Client: What surface does my nanobody cover on its target, a DUF4262 domain-containing protein from Sphingomonadaceae?

Target: MMHSDFENWLCDTVDTVGWAVLSVAPRTDSNDPEEWFSYSIGLTKTFGWPEFICFGLTTETRCHMINDAVEECRRKERAPEAGFRLSEVLNGYDTLLAEGSSIPDSYFGSAEWFARQSNIELPIKRLQLLWPDADGYFPDDNRCAEGVRLEQTPLEKA

Starting nanobody: QVQLQESGGGLVQAGGSLRVSCAASGRTLSDYTMAWFRQAPGKEREFLAAMRYSGTTDYGDSVRGRFTISRDYAKNSVDLQLDGLRPEDTAVYYCAATLLGPRNRRDFYYQYWGQGTQVTVSS

Folding the sequences together gives this model.
């Protein structure tokens, strides 16, 4: 069975780099980059780790943050889990890996395809990479800036 | 959701001073870090200074001591005072905003950008 150019690129990237990062517009027809999200594909195959998903900011920022988060976990030789604080992703602030199981499976279409090709059990295990406001508060804290919380809330609900 | 407009650019002789201003509008403005960048022809964007609405500041190394970022509450603007100008300061000066803290200096961290204002320093 032949795969698309995208599917070939995805498989090749995971095989050569270890993972890929995909950025996806939400179901709305908005072309506002702030509504997009990004997630990793291949961390489970390469490391046995959950995939990371990140919301808000710009596409370039989310991609850099996911890559830096993976590299920090790799350098520290620690399998990522909910509650992990990562100090090497942003300058002067921690980021936080949080439980992502409540995020609908529909967000992970290409990761699910990749998992099936790689005989990885569904549903995709995943963590949300959270970034804090300028005072260091994350979205689950009442003190967190409203704009920061709103950008990190998934737009689609089951 | 945030709109930014620079003003105050122009032509100035070397050694002179100029003040550029960034008017901002939008929801949750107090959550944003406001920054100034510049870009000369053929060069990458250069971080100059950033300021939280609360007053916290950060400066790029090349402009520390010569440029001063400040807020004008009456105008709802973030201004950059440019002192001791040199021909190499000639560039388009951009205002930008991000929800991230000010120590994240790379241009890709910034979500919103103004159109830019030209500053030209003659010798």

Consultant: It covers two helical stretches, around target Thr61 and Val148, and neighbouring loops bearing Leu57, Leu90 and Trp131, mostly through CDR3. Numbering is sequential along each chain, not by an antibody scheme. All structures and effects of substitutions here come from computational prediction, not measurement.

Client: What does Leu99Asn with Gln111Leu do in CDR3?

Consultant: That variant ranks far worse than the start, with no reliable pose. Leu99 originally rests against target Trp131, Gly147, Val148 and Glu151, while Gln111 hydrogen-bonds to Glu151. Either losing hydrophobic packing or losing that polar partner could be responsible.

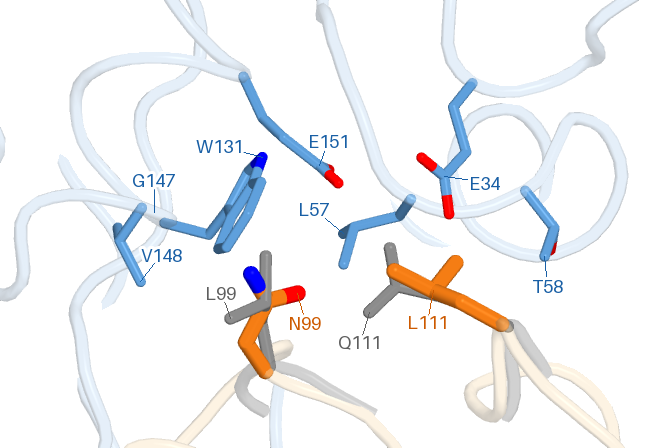
Leu99Asn and Gln111Leu overlaid on the earlier pose near target Trp131, Val148 and Glu151, with old side chains gray, new ones orange and target residues blue. The close-ups each come from a single predicted structure, whose polar contacts are dashed; only those that persist from model to model count as bonds in the text.

Client: And Tyr109Asn, also in CDR3?

Consultant: It ranks better and becomes the working design. Tyrosine lies against target Thr61 and Leu90, whereas asparagine hydrogen-bonds to Thr61, and binder Asn104 gains packing on target Asn91. A small amide may suit the threonine hydroxyl better than a bulky ring does.

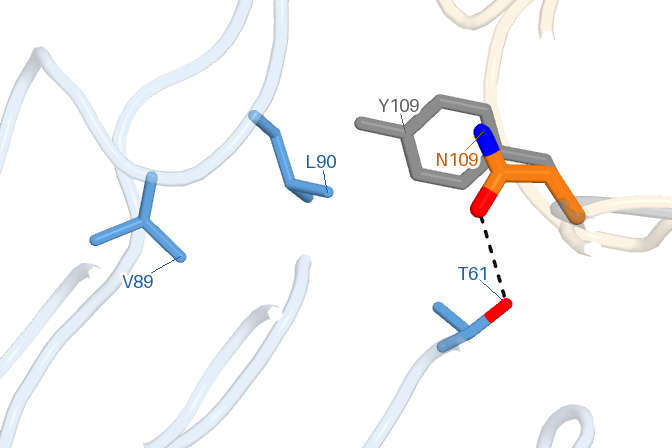
Tyr109Asn beside target Thr61 and Leu90.

Client: What about Arg52Thr in CDR2?

Consultant: It is a much poorer predicted binder. Threonine keeps contact with target Ala134 but cannot replace arginine's salt bridge to Asp135. Binder Arg103 and Asn104 also lose their hydrogen bonds to target Asn91, so the cost may extend beyond the charge pair.

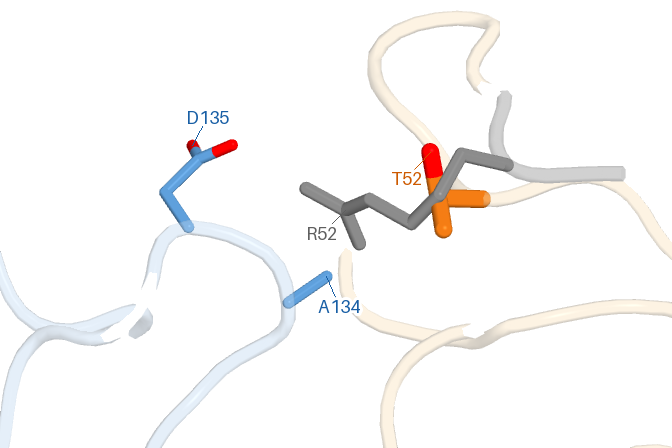
Arg52Thr beside target Ala134 and Asp135.

Client: Suppose Arg52Thr comes with Gln111Lys?

Consultant: The pair ranks higher than the working design, and both carry forward. Thr52 only grazes target Ala134. Lys111 turns glutamine's hydrogen bond with target Glu151 into a salt bridge, keeps the Leu57 contact and adds Glu34. Since Arg52Thr alone ranks much lower, the gain points to lysine, whose charge plausibly suits these acidic neighbours.

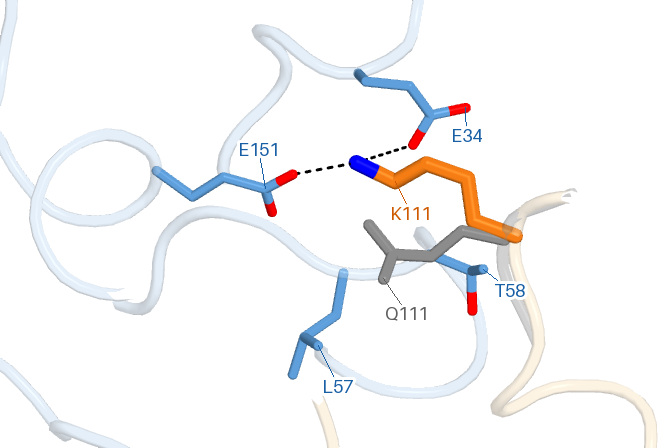
Gln111Lys among target Glu34, Leu57 and Glu151.

Client: How does Ser54Lys fare in CDR2?

Consultant: It ranks far lower, and the model cannot place the nanobody with confidence. Serine just brushes target Asp135. Lysine might be expected to pair with that acid, so the contacts leave this result unexplained.

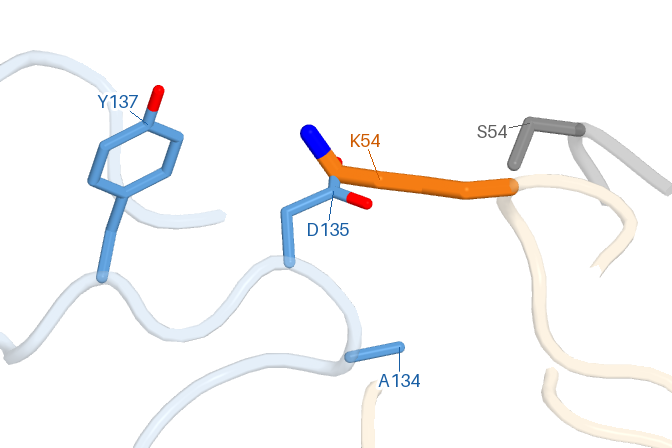
Ser54Lys overlaid on the earlier pose near target Ala134 and Asp135.

Client: And Pro102Tyr in CDR3?

Consultant: This is predicted to weaken binding greatly. Proline hardly meets target Tyr93, while tyrosine packs against both it and Asn91. However, binder Asp31 and Asn104 lose their hydrogen bonds to the backbone of target Gly147 and Asn91, respectively. Proline's rigidity may help maintain the loop's fit.

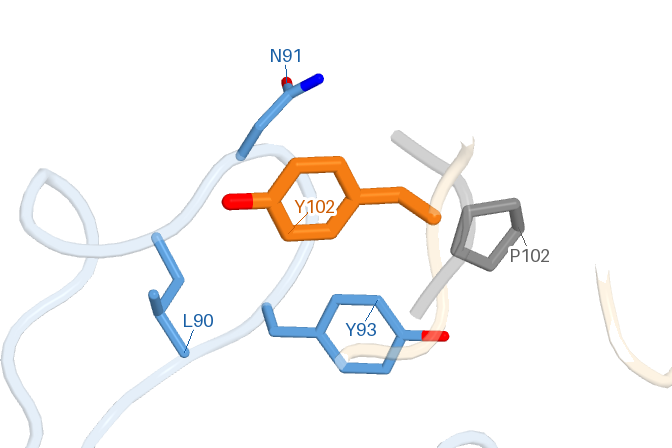
Pro102Tyr beside target Asn91 and Tyr93.

Client: What happens next door with Gly101Tyr?

Consultant: The variant ranks much worse and has no dependable pose. Glycine skims target Tyr93 and Ala134. There may be no room for a ring, or the loop may need glycine's backbone freedom.

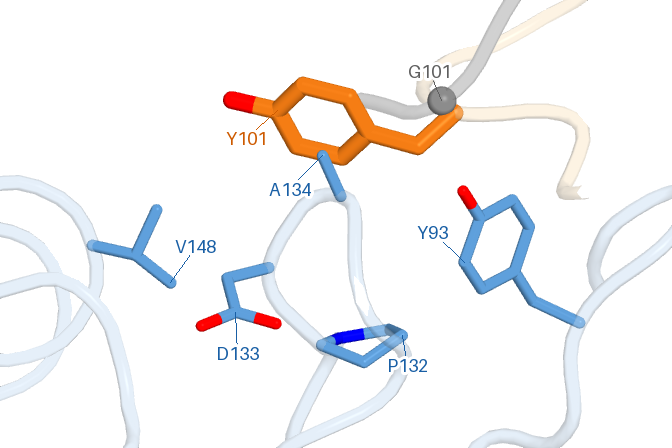
Gly101Tyr near target Tyr93 and Ala134.

Client: What does Leu99Met do?

Consultant: It gives a better predicted binder and joins the working design. Methionine retains leucine's contacts with target Trp131, Val148 and Glu151 and adds Gly147, which leucine no longer packs against by this stage. A flexible hydrophobic chain may fit this patch more closely. The gain comes despite binder Asp31 leaving target Ala145 and Lys111 losing its bridge to Glu151; the lysine now pairs with target Asp32.

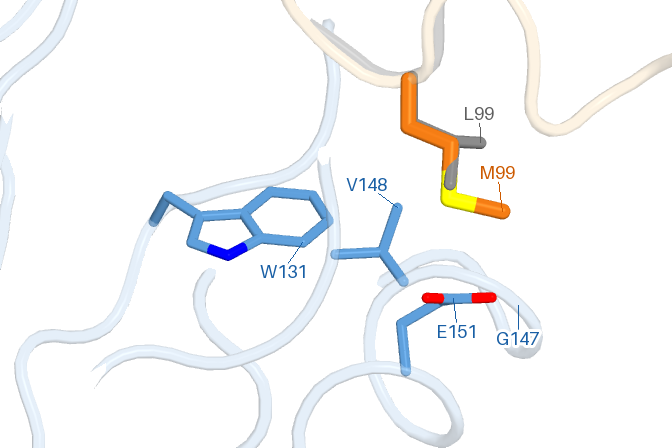
Leu99Met against target Trp131, Gly147, Val148 and Glu151.

Client: How about Thr33Phe in CDR1?

Consultant: It ranks far lower, with no trustworthy placement. Threonine makes only glancing contact with target Ala134, and phenylalanine may crowd that spot or disturb the nanobody's own loops.

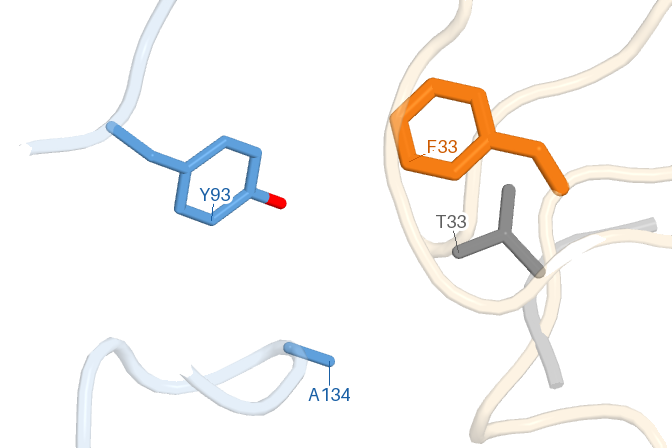
Thr33Phe near target Tyr93 and Ala134.

Client: And Asp31Gly in the same loop?

Consultant: That is predicted to weaken binding. Aspartate hydrogen-bonds to the backbone of target Gly147, while glycine merely brushes Ala145. Backbone amides near the start of a helix often welcome a carboxylate, which may explain the cost.

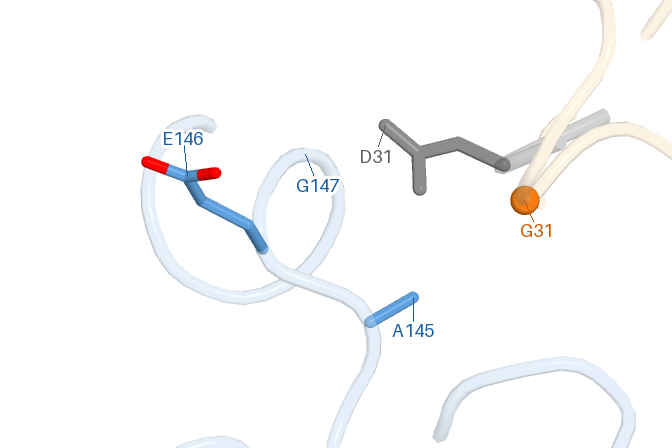
Asp31Gly beside target Ala145 and Gly147.

Client: Back in CDR3, what about Arg103Leu?

Consultant: It ranks much worse. Arg103 packs against target Asn91 and hydrogen-bonds to it through its own backbone, whereas leucine finds no lasting contact. The hydrogen bonds from binder Asp31 and Asn104 also disappear, suggesting a wider shift in the fit.

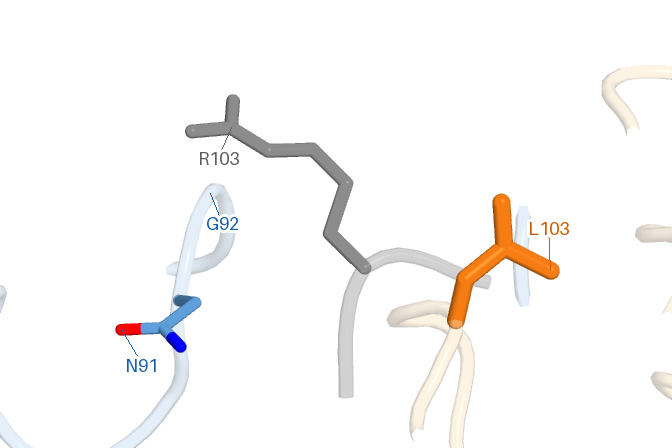
Arg103Leu beside target Asn91 and Gly92.

Client: What is the effect of Lys111Asp?

Consultant: Predicted binding is far weaker, and no convincing pose emerges. Lysine bridges to target Asp32 and lies against Glu34 and Thr58. Aspartate would bring negative charge to an acidic patch, making repulsion a likely cause.

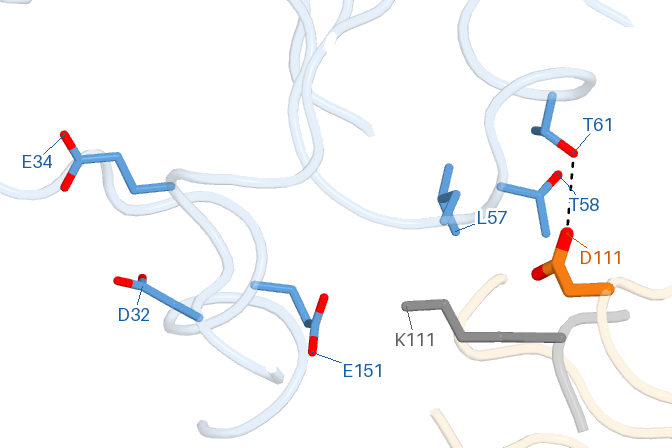
Lys111Asp among target Asp32, Glu34, Thr58 and Glu151.

Client: And Leu100Tyr?

Consultant: This variant ranks far lower and cannot be placed reliably. Binder Leu100 nestles against target Leu57 and Leu90, a hydrophobic site where a larger, flat ring with a hydroxyl may fit badly.

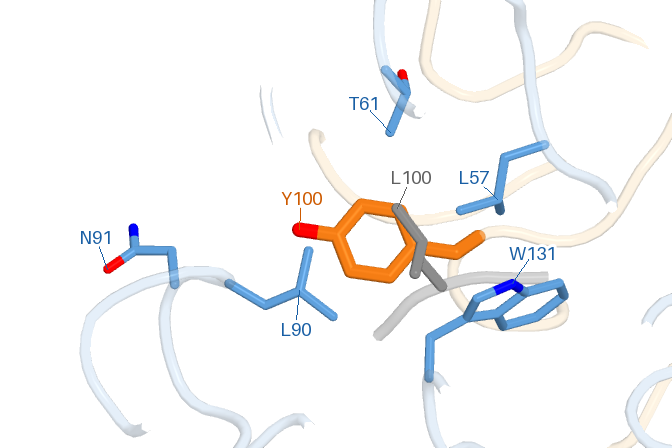
Leu100Tyr near target Leu57, Leu90 and Trp131.

Client: How does Lys111Phe compare?

Consultant: It is a much poorer predicted binder than the working design, again with an uncertain pose. Phenylalanine cannot form the salt bridge to target Asp32. Together with the aspartate result, this suggests the site favors positive charge, and simply avoiding repulsion is not enough.

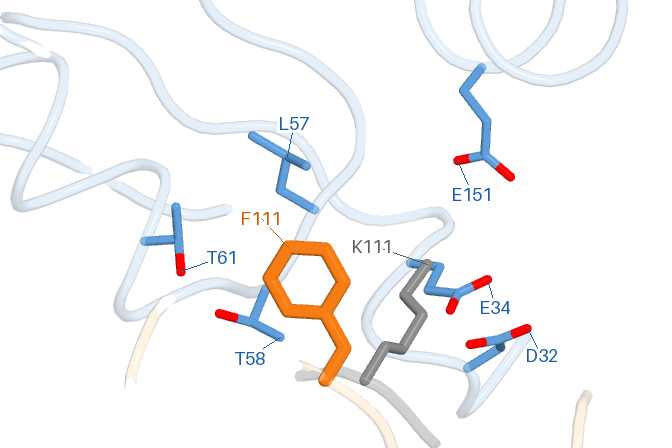
Lys111Phe among target Asp32, Glu34, Thr58 and Glu151.

Client: What about Asn104Asp in CDR3?

Consultant: The ranking is essentially unchanged, so asparagine stays. Aspartate gives up packing on target Leu90 but still contacts Asn91 and hydrogen-bonds to its backbone, adding a link between the two main chains. Holding Asn91 seems to matter more than this residue's charge.

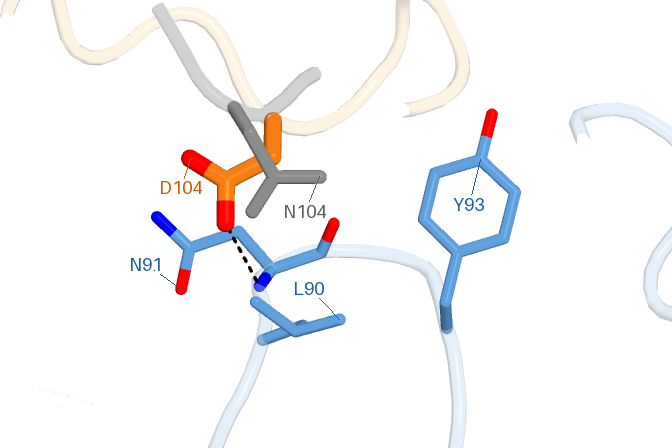
Asn104Asp beside target Leu90 and Asn91.

Client: And Phe108Leu, further along that loop?

Consultant: It ranks lower. Leucine keeps the backbone hydrogen bonds to target Thr58 and Thr61 and still packs against Glu60, Thr61 and His64. The contacts alone do not explain the drop, though the broader ring may cover this helix better.

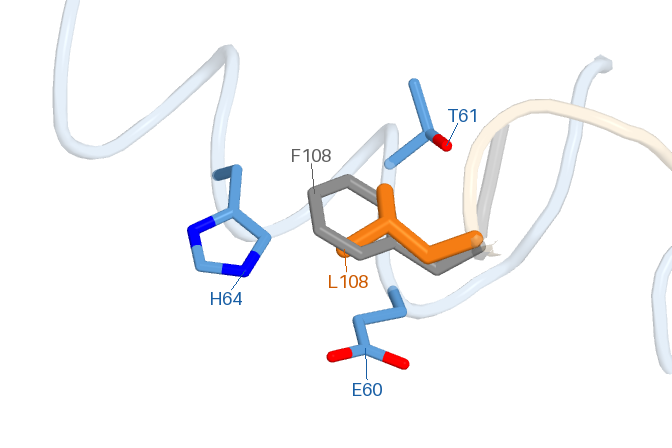
Phe108Leu against target Glu60, Thr61 and His64.

Client: What does Leu100His do?

Consultant: It is predicted to weaken binding sharply, leaving no credible pose. Like tyrosine, histidine puts a ring with polar atoms where leucine meets target Leu57 and Leu90. Both results suggest a preference for a nonpolar, aliphatic side chain.

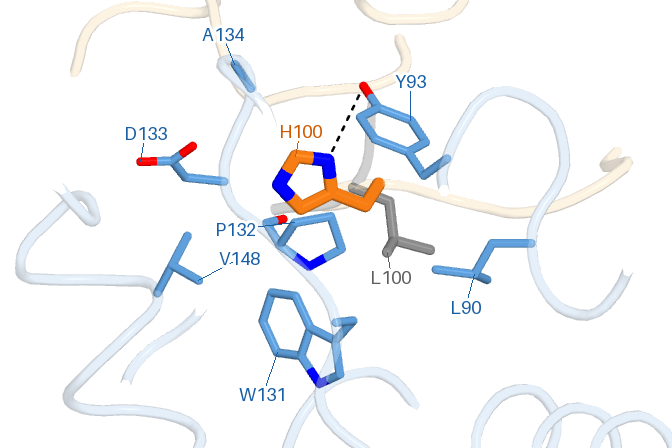
Leu100His near target Leu90, Tyr93 and Trp131.

Client: Which design is best overall?

Consultant: The one carrying Arg52Thr, Leu99Met, Tyr109Asn and Gln111Lys. It ranks far above the start, and its interface is modelled with confidence.

Final nanobody: QVQLQESGGGLVQAGGSLRVSCAASGRTLSDYTMAWFRQAPGKEREFLAAMTYSGTTDYGDSVRGRFTISRDYAKNSVDLQLDGLRPEDTAVYYCAATMLGPRNRRDFNYKYWGQGTQVTVSS

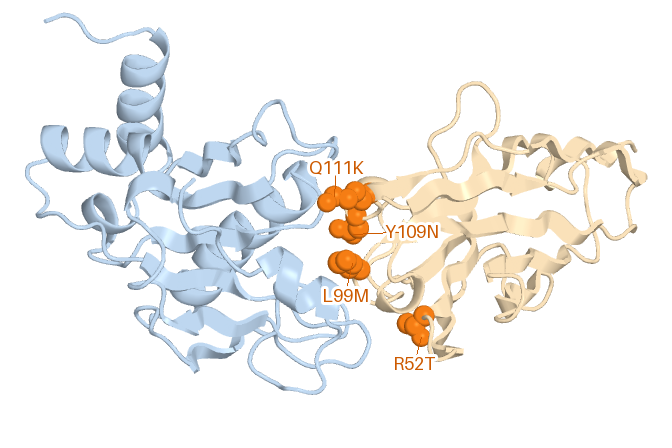
The whole final complex, with the target pale blue, the binder pale orange and side chains that differ from the start as orange spheres.

Client: So what does this target want from a binder?

Consultant: The predictions favor a CDR3 that combines hydrophobic packing with well-placed polar groups. Binder Met99 suits the patch around target Trp131 and Val148, Leu100 suits Leu57 and Leu90, and aromatic Phe108 covers the helix at Thr61 and His64. The favored polar partners are Asn109 for target Thr61, positively charged Lys111 for the acidic patch at Asp32, and CDR1's Asp31 for the Gly147 backbone. Target Asn91 is held by binder Arg103 and either asparagine or aspartate at 104.

The predictions disfavor polar rings at binder position 100, an acid or an aromatic at 111, and the larger replacements tried at Thr33, Ser54, Gly101 and Pro102, where light contact does not imply useful room. Thr52 ranks well only alongside Lys111, so it should not be taken as an improvement on its own.